# Tuning a nanobody against an SCP2 domain protein

The target is an SCP2 domain-containing protein from an unclassified Chloroflexota bacterium, possibly just one domain of the full protein.

Target sequence: MPYFRDTAHFYETVGALMDRAKNDPHVGPKIAKSGLIIQFQYHKPEAVTTINAKDKPSQPGTFLDIIHGPTALKPDIEMSMEADTANLFWNKKINLAAAIAKGQIKIKGSLPKVLALLPAIEPLYTQYRALLKEKGYEDLIVK

Starting nanobody (VHH): QVQLQESGGGLVQPGGSLRLSCAASGTGSLSSRVGWYRQAPGKERELVASIFSSGLTYYAESVEGRFTISRDNVKNTLYLQMNSLKPEDTAMYYCRDMFDFSWGQGTQVTVSS

This is the structural model for those sequences.
Amino acid sequence: MPYFRDTAHFYETVGALMDRAKNDPHVGPKIAKSGLIIQFQYHKPEAVTTINAKDKPSQPGTFLDIIHGPTALKPDIEMSMEADTANLFWNKKINLAAAIAKGQIKIKGSLPKVLALLPAIEPLYTQYRALLKEKGYEDLIVK
Amino acid sequence: QVQLQESGGGLVQPGGSLRLSCAASGTGSLSSRVGWYRQAPGKERELVASIFSSGLTYYAESVEGRFTISRDNVKNTLYLQMNSLKPEDTAMYYCRDMFDFSWGQGTQVTVSS
């Protein structure tokens, strides 16, 4: 049974978590130091989210830009997965390296640079659960 | 892995039309997101248009209103209808599976009087 009803539901949850990261004082600066444009592509439902940590942020008080939907930006790293895989990842049910090795998550670009970001995003796991409760999406929490 | 083969390029006068095709084969079908890129001499490869399996499309500003991307999930084929062609559309055009990150070999489009 798929976790997400549609693209809007995915953006309201996983997308919104990314939106929080852009001005989070613990996560944002660490992702910004990467200097990368990273694009995540999803299906079932279809969605795309781009982190721009390469260019100067467009909004005051943010450390990076988050763009939902198609964009002309040229990513340094591209990743693709089912939307359900993203939910499992943010519920700490997916080891990133293992998922890539077995083809569950596909990557184009530097795997070591992506893996180096894992410590920086650690606070987002708890924030995801909190976000799901705040928005009434407790059915996406995986024990 | 999907294998992609483009066709339909050629020489056309300004104002003319071409329809590009990209046939997918191999172990899979067209993915959830596929698109057309182009590379003019001395330029970087750029995204021209993309389409999700749902039918949601994206067009670069330079081609919006002139180009139409479409897909046939039964024939496993991606299309680019190019109308009102201009000399600046001259480029090698590539089909890409944007989920699998596979590229076709390209088809040349030349717009010249």

The site spans target strand residues Q39, Q41–H43, V48, E78, S80 and K106–K108, plus loop residues E46, P70–A72 and K74. Numbering is sequential along each chain, not an antibody scheme.

All structures and outcomes here are model predictions, and experiments might disagree. Each design is built on and compared with the baseline, the best design so far. Swaps are always in the nanobody.

## Design 1: R33Y/S54N/Y58R

In CDR1, R33 hydrogen-bonds to target Q41. In CDR2, S54 hydrogen-bonds to target E46, and Y58 rests on target P70 and T71.

The combination ranks far worse. The model cannot place it reliably, and with several anchors changed together, no single swap can be blamed.

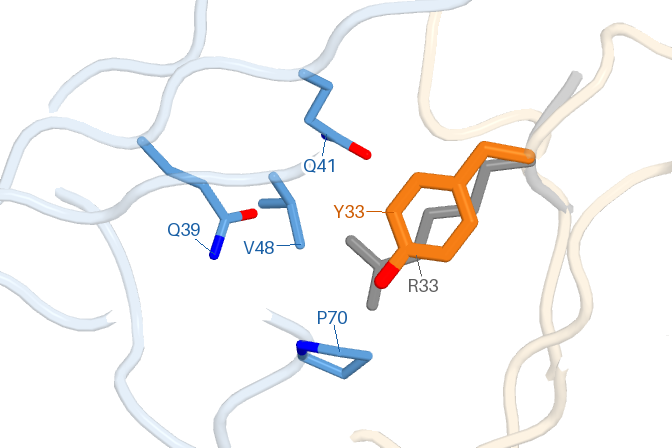
R33Y overlaid on the earlier pose near target Q39, Q41, V48 and P70, with the old side chain gray, the new one orange and target residues blue. Throughout, dashed lines are the polar contacts of just the one model drawn; the description keeps to bonds found in a majority of the models.

## Design 2: Y58W

This time only Y58, the ring against the target's P70–T71 loop, changes.

The result is a predicted gain, and W58 enters the baseline. Tryptophan keeps those contacts and also reaches target A72. Its broader face probably covers more of the loop, and proline is a good partner for aromatic rings.

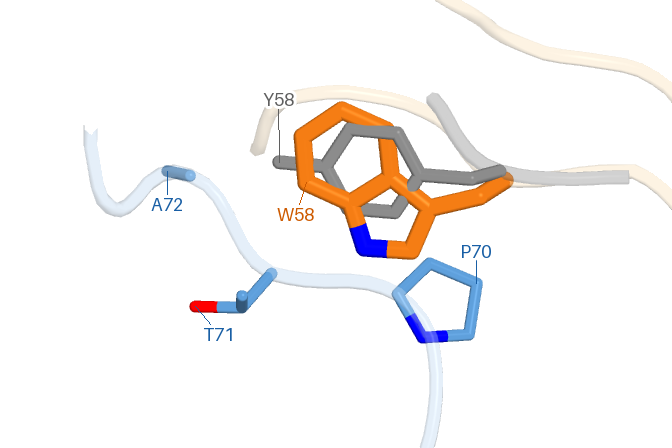
Y58W with target P70, T71 and A72.

## Design 3: S32F

S32, in CDR1, sits against target H43.

The swap is predicted to be neutral and is not kept. F32 touches the same histidine, while nanobody S53 loses its backbone hydrogen bond to target E46. The extra bulk finds no new partner here.

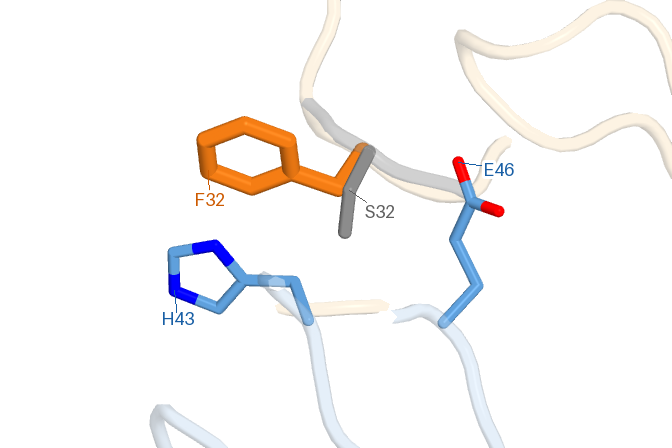
S32F beside target H43 and E46.

## Design 4: F99Y

F99, in CDR3, contacts target Y42, H43, S80 and M81, with a backbone hydrogen bond to S80.

Tyrosine ranks about the same, so F99 stays. Y99 adds a hydrogen bond to the target E82 backbone but loses Y42, and nanobody F52 picks up target P70. These changes may simply cancel.

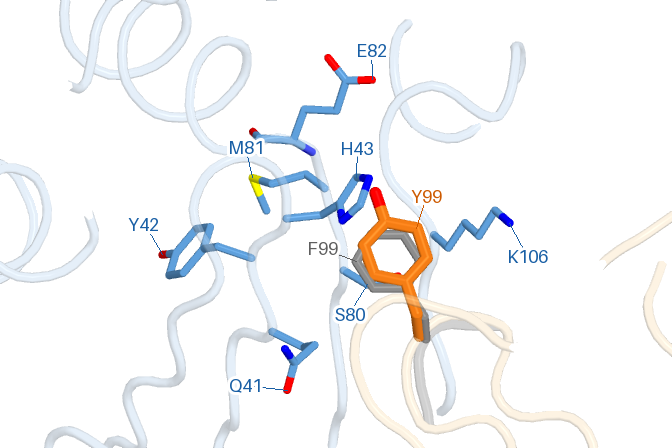
F99Y among target Q41–H43, S80–E82 and K106.

## Design 5: S53R

S53, in CDR2, holds target E46 through both backbone and side-chain hydrogen bonds.

Arginine is predicted to bind better and joins the baseline. R53 keeps only the backbone bond, while nanobody S32 gains a hydrogen bond to target H43. No salt bridge to E46 appears, so the contacts do not clearly explain the gain.

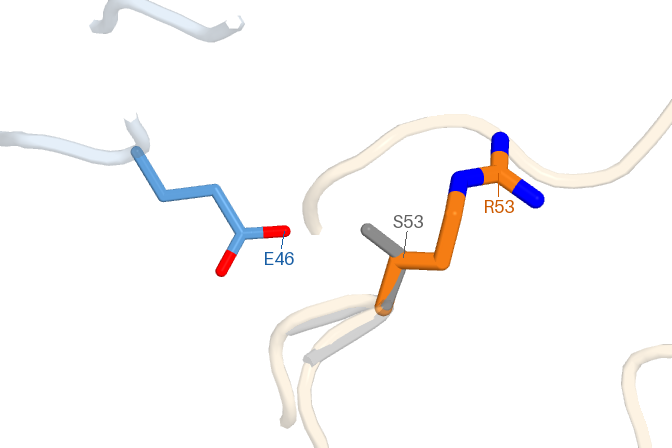
S53R next to target E46.

## Design 6: S32T/M98T/F101Y

S32 now touches and hydrogen-bonds to target H43. In CDR3, the M98 backbone bonds to target Q41, and F101 lies across target E78, M79 and K106–K108.

This design comes out far behind in the prediction, with no trustworthy pose. Added branching at 32 and 98 or the hydroxyl at 101 could be responsible.

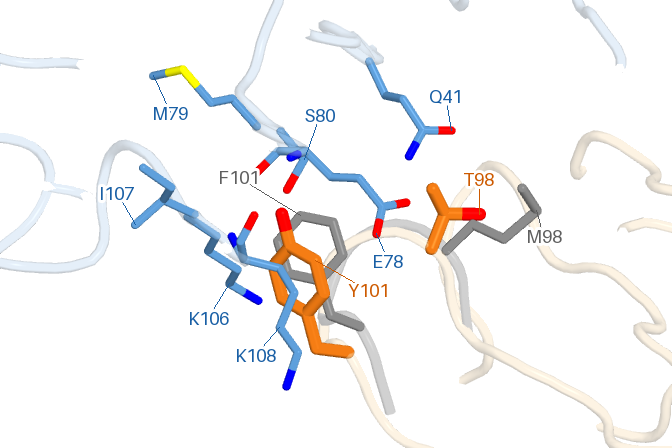
F101Y and M98T overlaid on the earlier pose, with target Q41, E78–S80 and K106–K108.

## Design 7: R33Y

Alone, this swap replaces the arginine that hydrogen-bonds to target Q41.

The ranking hardly moves, and the baseline stands. Y33 lies against target Q41, V48 and P70, and nanobody W58 gains a hydrogen bond to the P70 backbone. Meanwhile, nanobody S32 shifts from target H43 to E46, and S54 loses its backbone bond to E46. It looks like an even trade of polar contacts for packing.

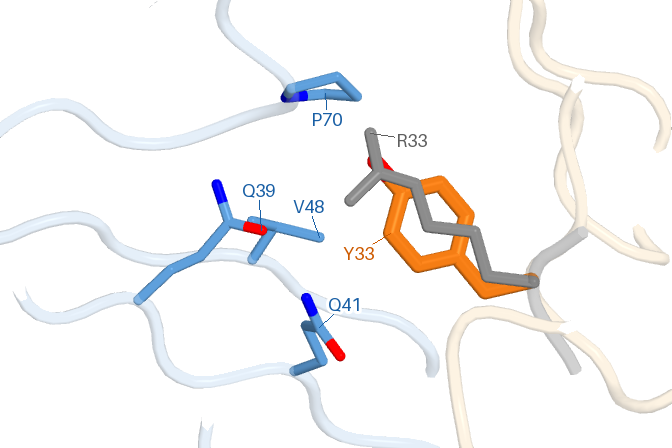
R33Y facing target Q39, Q41, V48 and P70.

## Design 8: S32F/R33Y/F99S

In the baseline, S32 engages target H43 and R33 bonds to target Q41. F99 covers target Q41–H43 and S80, with a backbone bond to S80.

Together the swaps are predicted to be beneficial, and all three are carried forward. F32 now spans target Q41–H43, Y33 covers Q41, V48 and P70, and S99 only grazes the surface. Nanobody F52 gains contact with target P70, and W58 bonds to that proline's backbone. M98 loses its bond to target Q41, and F101 lets go of M79.

Both CDR1 swaps are neutral alone on earlier baselines, so shrinking residue 99 may free the patch that F32 takes over.

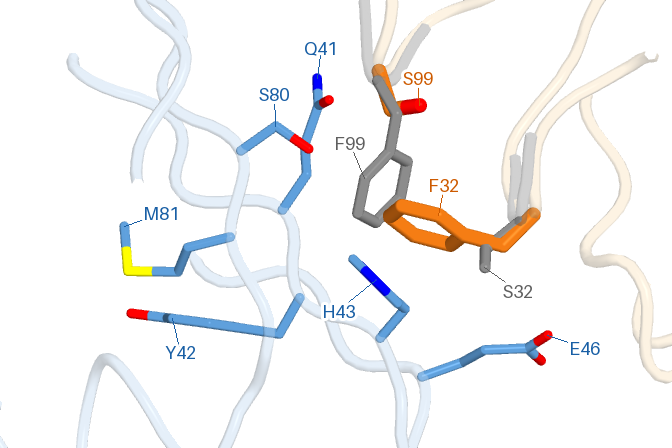
F99S and S32F with target Q41–H43, E46, S80 and M81.

## Design 9: Y33T/S54H/S99Y

Y33 covers target Q41, V48 and P70, S54 bonds to target E46, and S99 brushes target Q41, S80 and K106.

The predicted loss is large, and no dependable pose emerges. Removing a ring, replacing a small hydrogen-bond donor and adding bulk at 99 are all plausible causes.

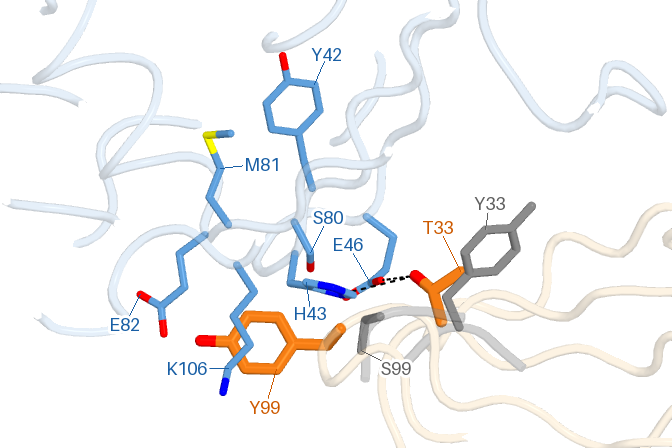
Y33T and S99Y with target Y42, H43, E46, S80–E82 and K106.

## Design 10: F32W/R53D/F101W

F32 lies along target Q41–H43, the R53 backbone bonds to target E46, and F101 contacts target E78 and K106–K108.

The design ranks far worse, although it still docks. W32 keeps the same partners, D53 moves to hydrogen-bond with target H43, and W101 adds hydrogen bonds to target Q41 and E78. However, nanobody Y33 and F52 both lose target P70, and S54 loses its backbone bond to E46.

Larger rings may displace the nanobody, or aspartate may be repelled by E46. Either way, new hydrogen bonds do not guarantee a predicted gain.

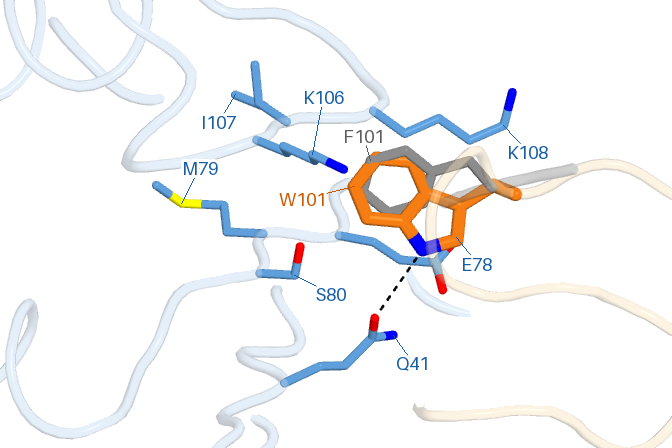
F101W with target Q41, E78–S80 and K106–K108.

## Design 11: R96H

R96, at the base of CDR3, forms a salt bridge with target E78.

Histidine is predicted to be strongly deleterious, and the model finds no convincing complex. Being shorter and mostly uncharged, it probably cannot maintain the bridge.

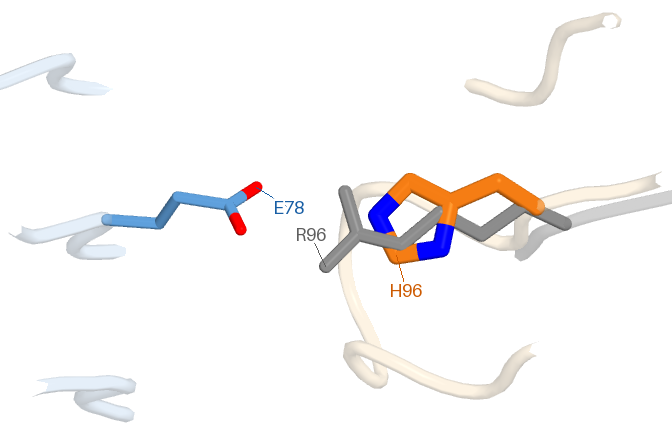
R96H opposite target E78.

## Design 12: F32Y/W58F/F101H

Each swap exchanges one ring for another. F32 contacts target Q41–H43, W58 covers P70–A72 and bonds to the P70 backbone, and F101 sits on E78 and K106–K108.

In the prediction, this falls far behind and lacks a reliable pose. F58 has no ring NH to donate, and the other replacements are more polar, but their effects cannot be separated.

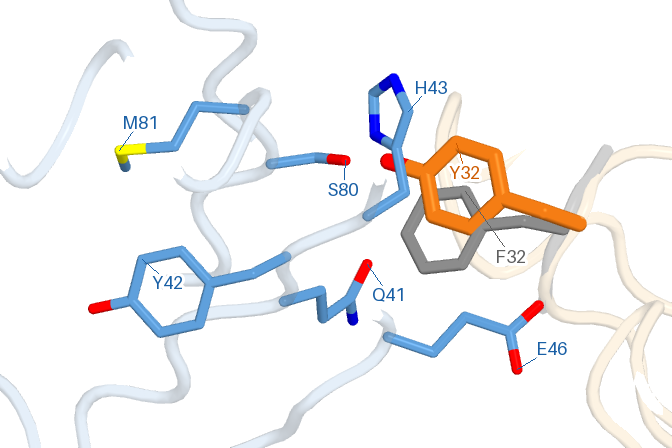
F32Y overlaid on the earlier pose, with target Q41–H43, E46, S80 and M81.

## Design 13: F52L/M98R/D100N

F52, in CDR2, rests against target E46, V48 and P70. In CDR3, M98 lightly touches target Q41 and E78, and D100 skims target K106.

The variant is predicted to bind far worse, and its placement is uncertain. Losing the F52 ring may matter, as may making CDR3 more positive near the target's lysines.

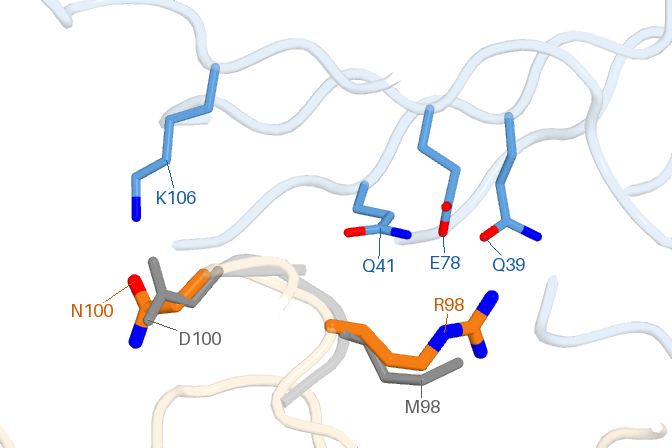
M98R and D100N overlaid on the earlier pose, with target Q39, Q41, E78 and K106.

## Design 14: S99F

This restores the original phenylalanine where S99 makes only glancing contact with target Q41, S80 and K106.

It is a large predicted loss. F99 touches target H43, S80 and K106 without regaining its backbone bond to S80, and nanobody F32 picks up target E46.

This isolates position 99: with F32 and Y33 present, serine is clearly favored. The rings at 32 and 99 probably compete for space around target H43, which would explain why aromatics at 99 are acceptable alongside S32.

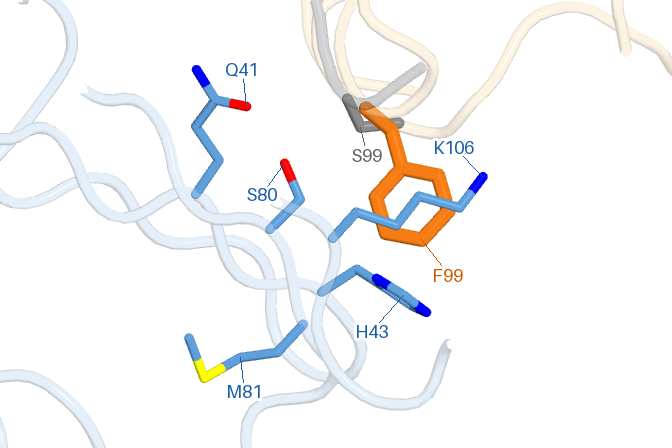
S99F with target Q41, H43, S80, M81 and K106.

## Design 15: S54K/W58P/S99W

S54 bonds to target E46, W58 covers the target's P70–A72 loop, and S99 has little contact.

The set ranks far worse, with no credible docking. Proline removes the broad ring and constrains the backbone, lysine is much longer than serine, and tryptophan may crowd F32. Any of these could contribute.

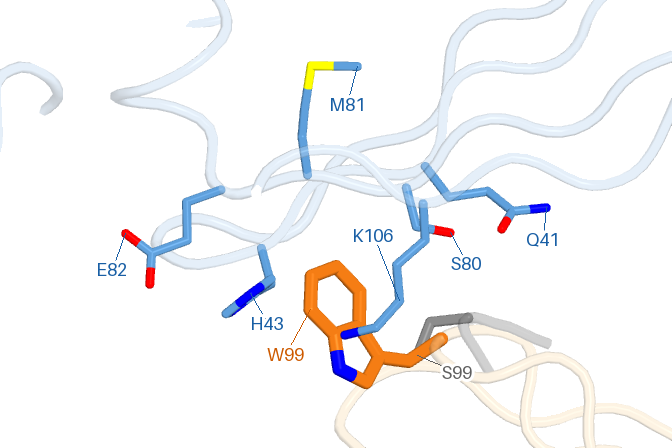
S99W with target Q41, H43, S80–E82 and K106.

## Design 16: F101Y

This swap adds a hydroxyl to the ring lying on target E78 and K106–K108.

The prediction puts it far behind, and the pose becomes unreliable. Despite its charged residues, this patch may suit a plain nonpolar ring against the side chains' carbon stems. The same swap could account for design 6, though that is on an earlier baseline.

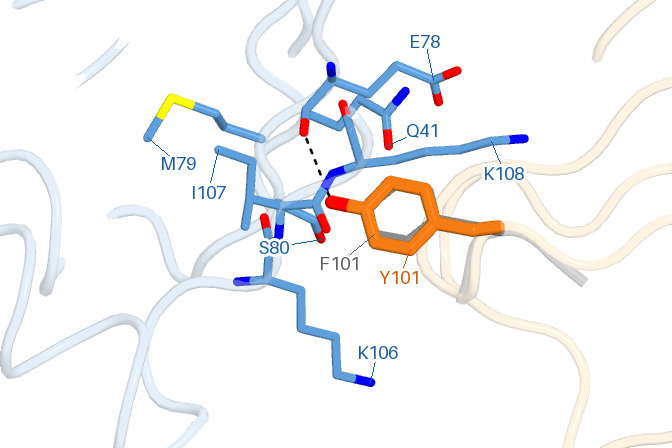
F101Y with target Q41, E78–S80 and K106–K108.

## Design 17: R53Y

R53 contacts target E46 through a backbone hydrogen bond.

Tyrosine is predicted to be neutral, so R53 stays. Y53 makes the same bond, suggesting that positive charge is not required here. Why arginine outranks serine remains unexplained.

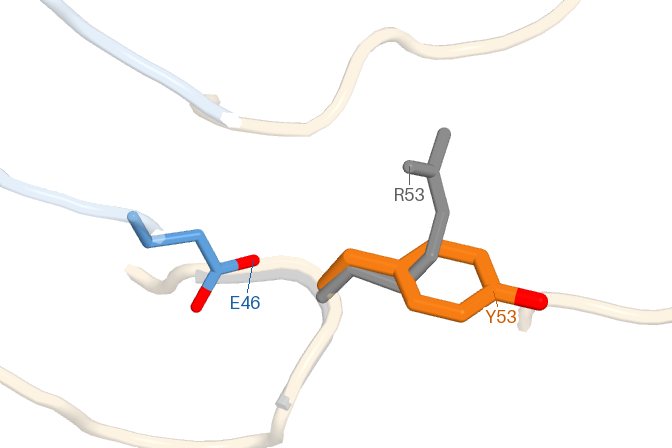
R53Y beside target E46.

## Design 18: F52D/R53D/R96K

F52 touches target E46, V48 and P70, R53 bonds to E46 through its backbone, and R96 pairs with target E78.

A large predicted loss follows, without a well-defined complex. The aspartates may repel E46, and lysine may not reproduce arginine's geometry, but neither idea is tested alone.

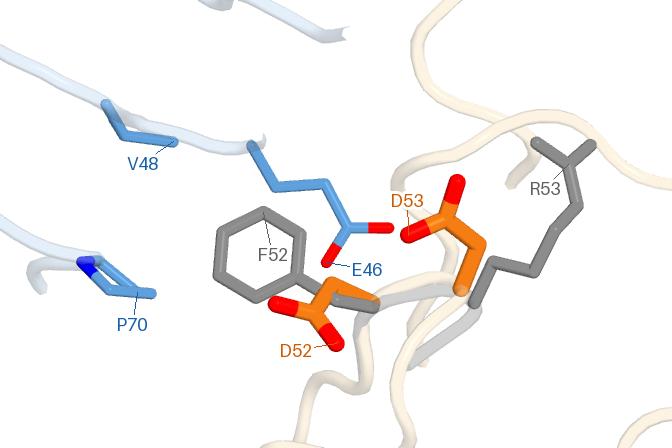
F52D and R53D overlaid on the earlier pose, with target E46, V48 and P70.

## What the predictions favor

The best design overall is design 8, carrying S32F/R33Y/S53R/Y58W/F99S relative to the start. It ranks far better than the starting nanobody and has a confidently predicted interface.

Final sequence: QVQLQESGGGLVQPGGSLRLSCAASGTGSLSFYVGWYRQAPGKERELVASIFRSGLTWYAESVEGRFTISRDNVKNTLYLQMNSLKPEDTAMYYCRDMSDFSWGQGTQVTVSS

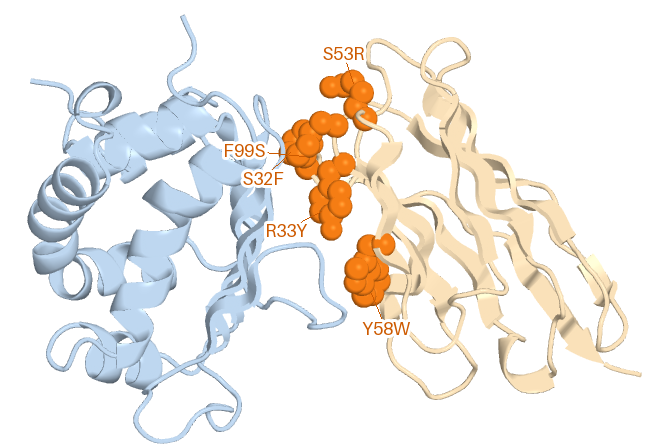
The whole final complex, with the target pale blue, the nanobody pale orange and side chains that differ from the start as orange spheres.

The predictions favor aromatic coverage of this site. Nanobody F32 lies along target Q41–H43, Y33 and F52 share V48 and P70, and W58 covers P70–A72. F101 sits on target E78 and K106–K108, where even tyrosine is strongly disfavored.

Polar anchors complete the interface: nanobody R96 pairs with target E78, while S54 and the backbone of residue 53 hold target E46. Position 53 accepts arginine or tyrosine, and position 99 is best kept small once F32 and Y33 are present.

The clearest things to avoid are histidine at 96, tyrosine at 101 and phenylalanine at 99 alongside the CDR1 rings. Acidic residues near target E46 and replacements for F52 or S54 also look risky, though that evidence comes only from combined swaps.